Designing a minibinder against a NifU C-terminal domain protein

The target is a NIF system FeS cluster assembly NifU C-terminal domain-containing protein from Hyphomicrobiales, possibly a single domain of it.

Target sequence: MTTLDSGGCPRSEGSSASEAETMRLILQAIAEARPGIQADGGDIEFLGLRGHRVEVRLTGKCLTCALAGQTLGAIRRRLMEALDQPVMVVPIME

Starting binder, 92 residues: PSIYRITLKFIIKTKSGEIYNLTLTAEYDENGIPTYKIKSDIKNEKVLSTISAFLMSTFFGPDSTVSKMDLLAFKFMLEEDLKEDIELIYQN

Predicted structure:
Amino acid sequence: MTTLDSGGCPRSEGSSASEAETMRLILQAIAEARPGIQADGGDIEFLGLRGHRVEVRLTGKCLTCALAGQTLGAIRRRLMEALDQPVMVVPIME
Amino acid sequence: PSIYRITLKFIIKTKSGEIYNLTLTAEYDENGIPTYKIKSDIKNEKVLSTISAFLMSTFFGPDSTVSKMDLLAFKFMLEEDLKEDIELIYQN
Repeated sequence: MTTLDSGGCPRSEGSSASEAETMRLILQAIAEARPGIQADGGDIEFLGLRGHRVEVRLTGKCLTCALAGQTLGAIRRRLMEALDQPVMVVPIME
Repeated sequence: PSIYRITLKFIIKTKSGEIYNLTLTAEYDENGIPTYKIKSDIKNEKVLSTISAFLMSTFFGPDSTVSKMDLLAFKFMLEEDLKEDIELIYQN
């Protein structure tokens, strides 16, 4: 019996769907923070989620200033409220 | 110039019996630019990189706080680097 139709089976992939939801929440938090970073002459780009690391690229004139740190802290706090798992926002400087 | 300074102290106990003491310091100059210092006898480059990431993500800015979730993430990242379970003891 071929009830393996094209749309009905895959609900046991909760971990994959959960990871996709986590990625979406991360992108949303970063997108909400991005205008403030850009107003300060910088930018932020999501690079990926690796284990518990939310890796971001931080660029611009305020790369290491206190304002950039406040922005990263705000993103971290938002993610802690939205996610049920521990994460750390890790700036990658290139 | 006035320097603002934050210090965190940890003990890392590995399952294999190693004990490391870790002192992390962030010092801010009058422009709010941080300088980070790591005092430890840890030689593992991946672990040192993880410690640096923890400092930057935790002490970046004047409103830096260390939450239970930050400590848990730090612990898991250290365990990945050391390839064994650890006990991370936050002394402050």

The site on the target includes a helix carrying G69, Q70, L72, R76 and R77, a loop that leads through P86 into the strand from M88 to P91, and a neighbouring stretch bearing H52 and R53. The binder meets it mainly with two helices and the loop between them. All structures and effects on binding here come from computational prediction, and none is measured. Each mutant is made from, and compared with, the reference: the best design so far, initially the starting binder.

1. Problem: Binder F60, in the loop between the helices, rests against target G69 and L72. What follows from F to T at position 60? Solution: The mutation is predicted to be neutral, and the reference stays. The mutant cannot be placed reliably on the target, but the result suggests that the aromatic ring adds little.

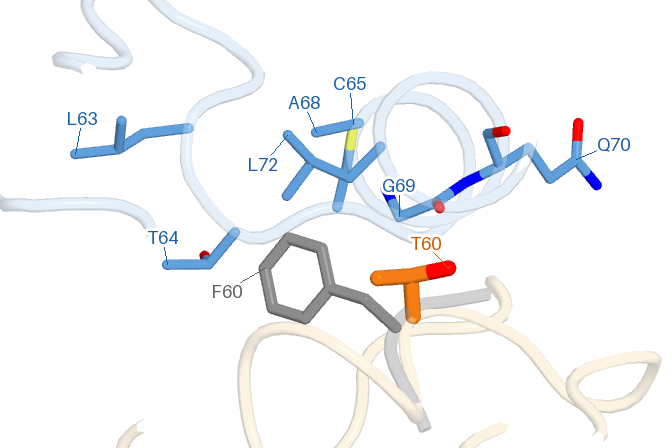
F (gray) to T (orange) at position 60, overlaid on the reference pose, with target residues including G69 and L72 in blue. Each close-up shows one of several predicted models, with close polar atoms joined by dashes; the description keeps to bonds found in a majority of the models.

2. Problem: Binder P62, in the same loop, has no consistent contact with the target. What does P to K at position 62 do? Solution: Predicted affinity is about the same, so proline stays. The modelled arrangement is too uncertain to show whether the flexible, positive lysine finds a partner.

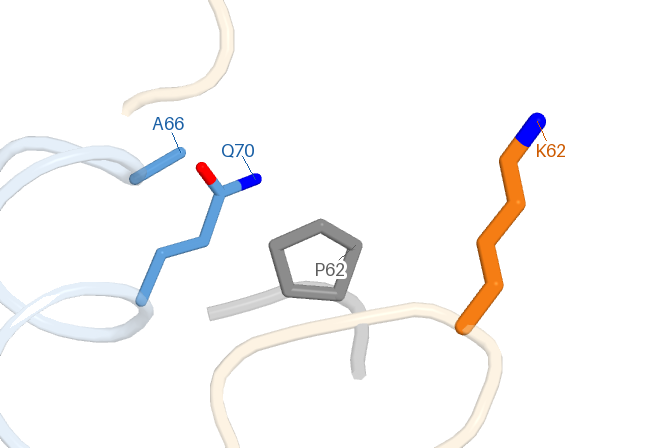
P to K at position 62, with target A66 and Q70.

3. Problem: L72 in the binder's second helix lies against target P86. How does L to M at position 72 fare? Solution: It matches the reference in silico and is not kept. Its contacts are uncertain, though one hydrophobic side chain plausibly stands in for another of similar size.

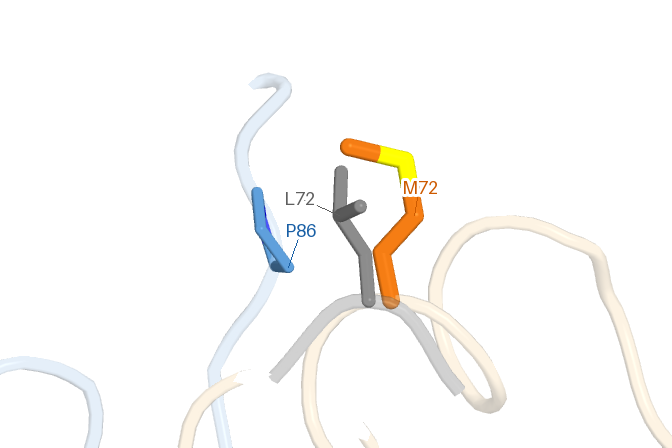
L to M at binder position 72, with target P86.

4. Problem: Binder F60 still touches target G69 and L72. What about F to Q at position 60? Solution: Predicted binding is essentially unchanged, and phenylalanine remains. No dependable binding geometry emerges, but a second tolerated polar replacement again suggests that the ring is dispensable.

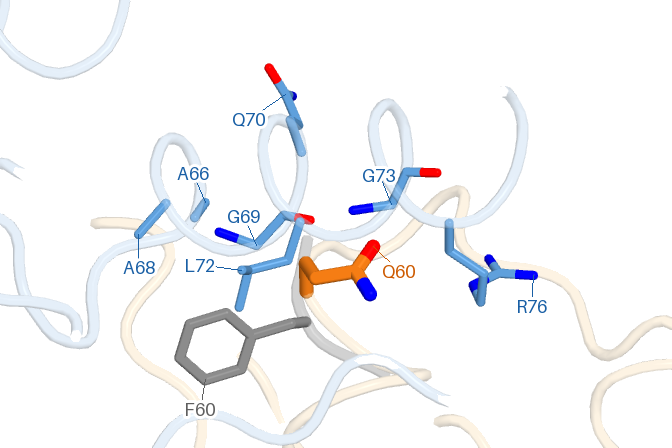
F to Q at position 60, overlaid on the reference pose, with target G69, Q70 and L72.

5. Problem: Binder P62 restricts the loop backbone without steadily touching the target. What is the effect of P to S at position 62? Solution: Serine is predicted to be neutral and is not adopted. Its placement is unresolved, and neither replacement points to an important role for this position.

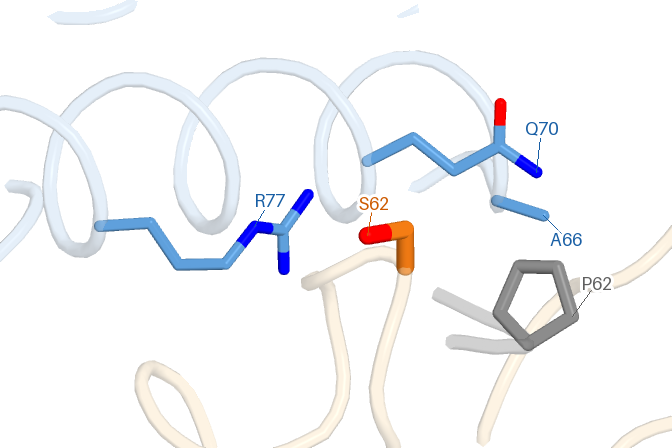
P to S at position 62, overlaid on the reference pose, with target A66, Q70 and R77.

6. Problem: D70 in the binder's second helix forms a salt bridge with target R76. What happens with D to L at position 70? Solution: The mutant underperforms in silico, so aspartate stays. There is no trustworthy model of its contacts, but leucine cannot pair with arginine's charge, and the missing salt bridge is the likely cost.

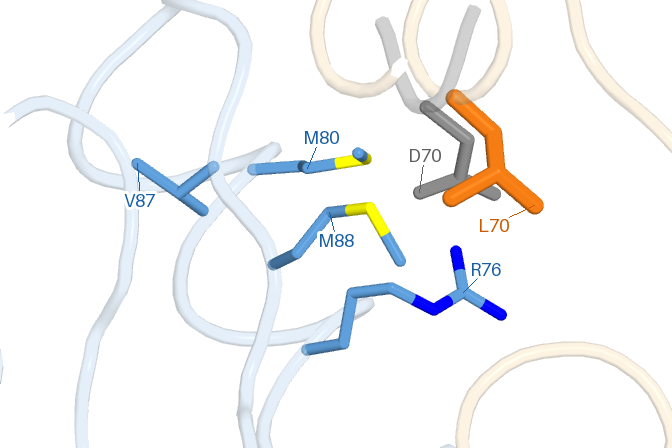
D to L at position 70, with target R76, M80 and M88.

7. Problem: S57 in the binder's first helix only grazes target R76, M88 and V89. What does S to E at position 57 do? Solution: Predicted affinity is much higher, and this mutant becomes the reference. E57 lies against target L72, R76 and V89, forming a salt bridge with R76 and a hydrogen bond to the V89 backbone. Glutamate's length and charge probably let it engage partners that serine hardly reaches. The binder also shifts: its T58 gains a hydrogen bond to target R76, while its A53 loses contact with target V90.

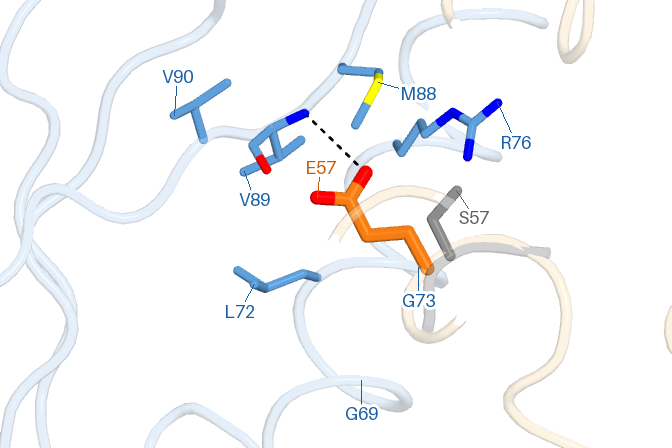
S to E at position 57, with the previous binder overlaid on the new pose beside target L72, R76 and V89.

8. Problem: E80 in the binder's second helix makes a salt bridge with target R53. How does E to R at position 80 compare? Solution: It is predicted to be strongly deleterious and is discarded. No reliable complex is obtained, but repulsion between the new arginine and target R53 is a reasonable explanation.

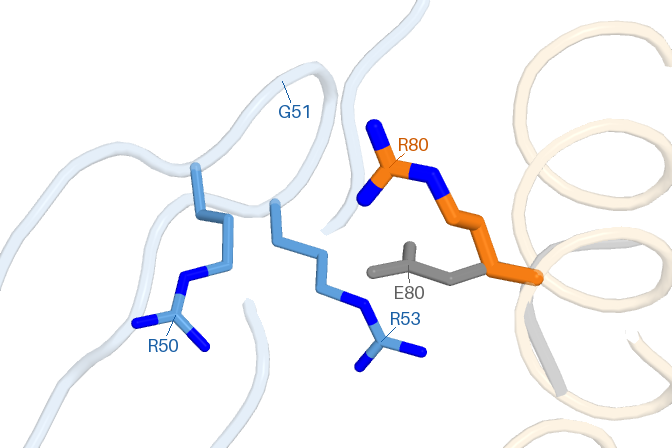
E to R at position 80, overlaid on the reference pose, with target R50, G51 and R53.

9. Problem: In the current reference, binder F60 touches target G69, Q70 and G73. What comes of F to P at position 60? Solution: The mutation is predicted to boost binding and joins E57 in the reference. P60 touches only target Q70, so added contact does not explain the gain. Proline may instead hold the loop in a suitable shape. Threonine and glutamine were tested without E57, so they offer no direct comparison.

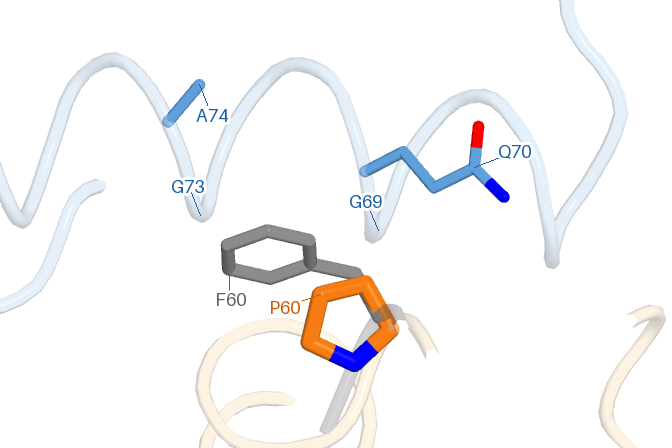
F to P at position 60, with target G69, Q70 and G73.

10. Problem: Binder E80 leans on target R53 and pairs with its charge. What does E to H at position 80 do? Solution: The mutant is level with the reference in silico, and glutamate stays. H80 rests against R53 and hydrogen bonds to it, perhaps compensating for the salt bridge. Elsewhere, the backbone of binder E57 gains a hydrogen bond to target R77, and binder M56 loses contact with target G69.

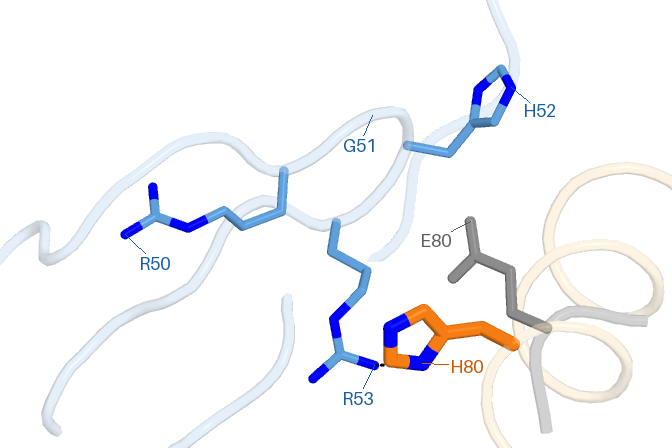
E to H at position 80, with target H52 and R53.

11. Problem: T58 in the binder's first helix hydrogen bonds to target R76 and, through its backbone, to target R77. What follows from T to R at position 58? Solution: Predicted affinity is far lower, so threonine is retained. The mutant's position on the target is uncertain, but a long, positive side chain probably suits neither the space nor the charge beside two arginines.

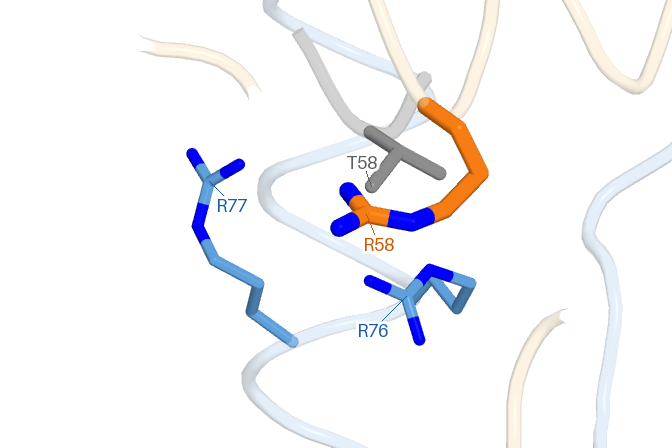
T to R at position 58, with target R76 and R77.

12. Problem: M77 in the binder's second helix sits against target R53 and M88. How does M to D at position 77 fare? Solution: It is predicted to diminish binding and is set aside. D77 still touches both residues, adding a salt bridge and a backbone hydrogen bond with R53 and a hydrogen bond to target H52. These contacts do not explain the decline. Partly burying a charge beside hydrophobic M88 may cost more than the new bonds repay.

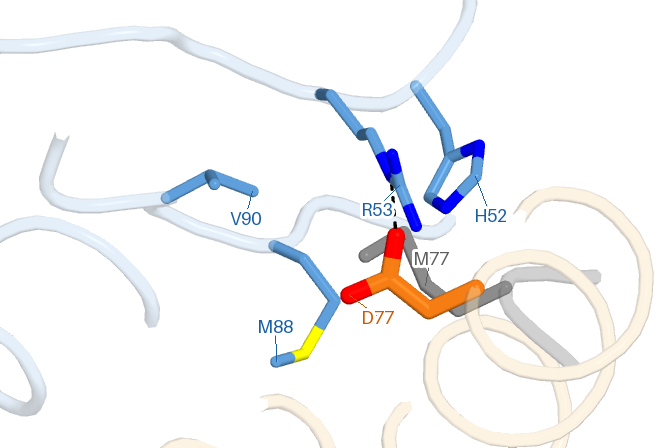
M to D at position 77, with target H52, R53 and M88.

13. Problem: Binder E80 still meets target R53 through packing and a salt bridge. What happens with E to S at position 80? Solution: The change is predicted to be neutral, leaving the reference as it is. Serine only brushes R53, which suggests that the salt bridge is optional. Arginine's penalty here therefore probably reflects the charge or bulk it introduces.

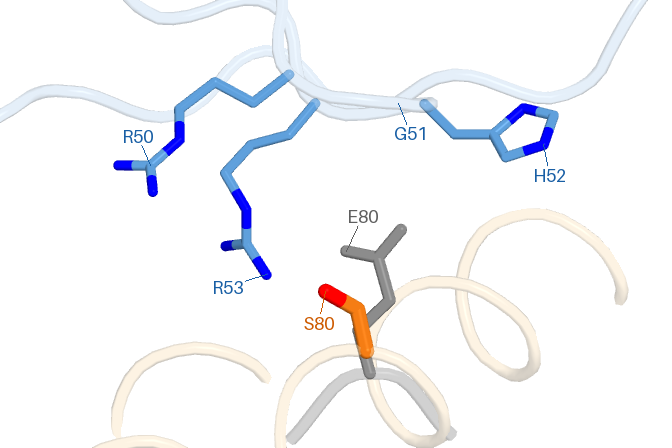
E to S at position 80, with target R50, H52 and R53.

14. Problem: F76 in the binder's second helix contacts target H52 and P86. What is the effect of F to S at position 76? Solution: This mutant underperforms the reference in silico and is dropped. S76 still touches H52 but no longer P86, so a large nonpolar side chain probably helps by spanning the two.

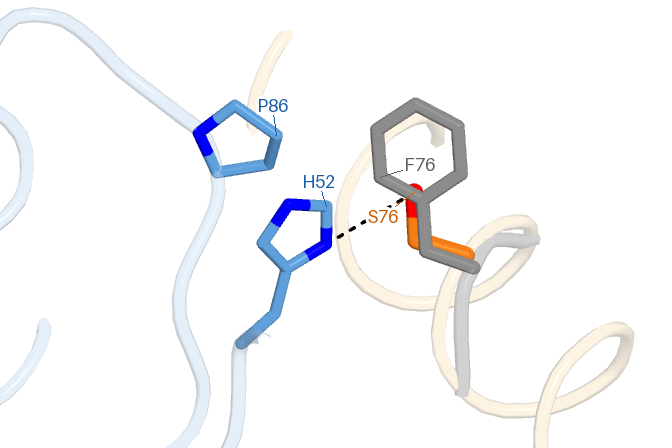
F to S at position 76, with target H52 and P86.

15. Problem: A53 in the binder's first helix makes only glancing contact with target M88. What does A to L at position 53 do? Solution: It is predicted to be highly beneficial and is carried forward with E57 and P60. L53 nestles against target M88, V90 and P91, probably covering a hydrophobic patch that alanine is too short to fill. The gain comes despite the loss of a salt bridge between binder D81 and target R53.

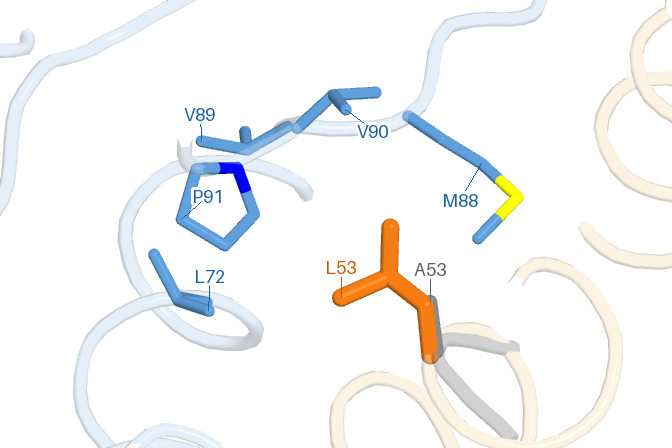
A to L at position 53, with target M88, V90 and P91.

16. Problem: Binder M77 lies against target R53 and M88 in this reference too. What about M to N at position 77? Solution: Predicted affinity hardly changes, and methionine stays. N77 touches target H52 and M88 and hydrogen bonds to R53 and the H52 backbone. Binder T50 gains contact with target M88, while binder E80 gains a hydrogen bond to H52 and a salt bridge with R53. Aspartate's drawback may thus be charge rather than polarity, although the two mutants come from different references.

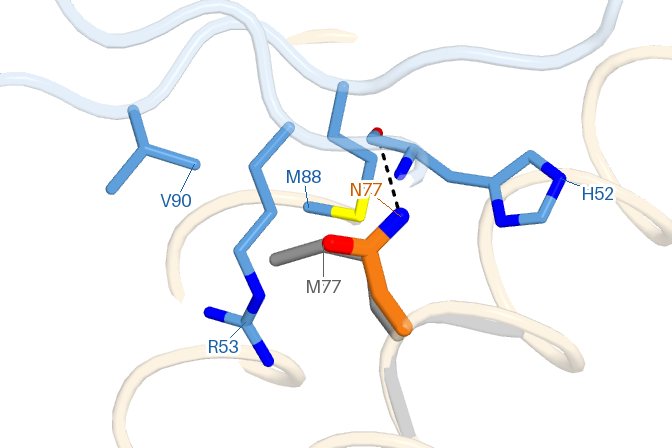
M to N at position 77, with target H52, R53 and M88.

The best design overall is mutant 15, which combines A to L at position 53, S to E at position 57 and F to P at position 60. It far outperforms the starting binder in silico, and its interface is modelled with confidence.

Final sequence: PSIYRITLKFIIKTKSGEIYNLTLTAEYDENGIPTYKIKSDIKNEKVLSTISLFLMETFPGPDSTVSKMDLLAFKFMLEEDLKEDIELIYQN

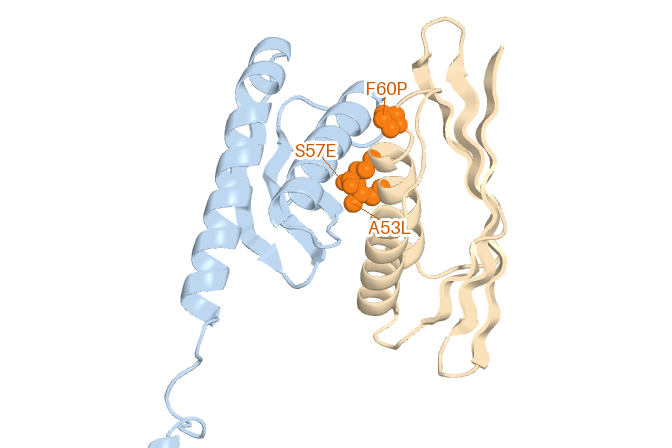
The final complex, with the target pale blue, the binder pale orange and the mutated side chains L53, E57 and P60 as orange spheres.

Against this target, the predictions favor acidic and polar side chains around target R76: glutamate at binder position 57, which also reaches the target's V89 backbone, aspartate at 70 and threonine at 58. They favor substantial hydrophobic side chains nearby, with leucine at 53 covering target M88, V90 and P91, and phenylalanine at 76 spanning target H52 and P86. In the binder's loop, proline is preferred to phenylalanine at 60.

Other binder positions appear more forgiving: 62 accepts lysine or serine, 72 methionine, 77 asparagine, and 80 histidine or serine. The predictions argue against arginine at 58 or 80, where it would face the target's own arginines, and against leucine at 70, a small polar residue at 76 and aspartate at 77.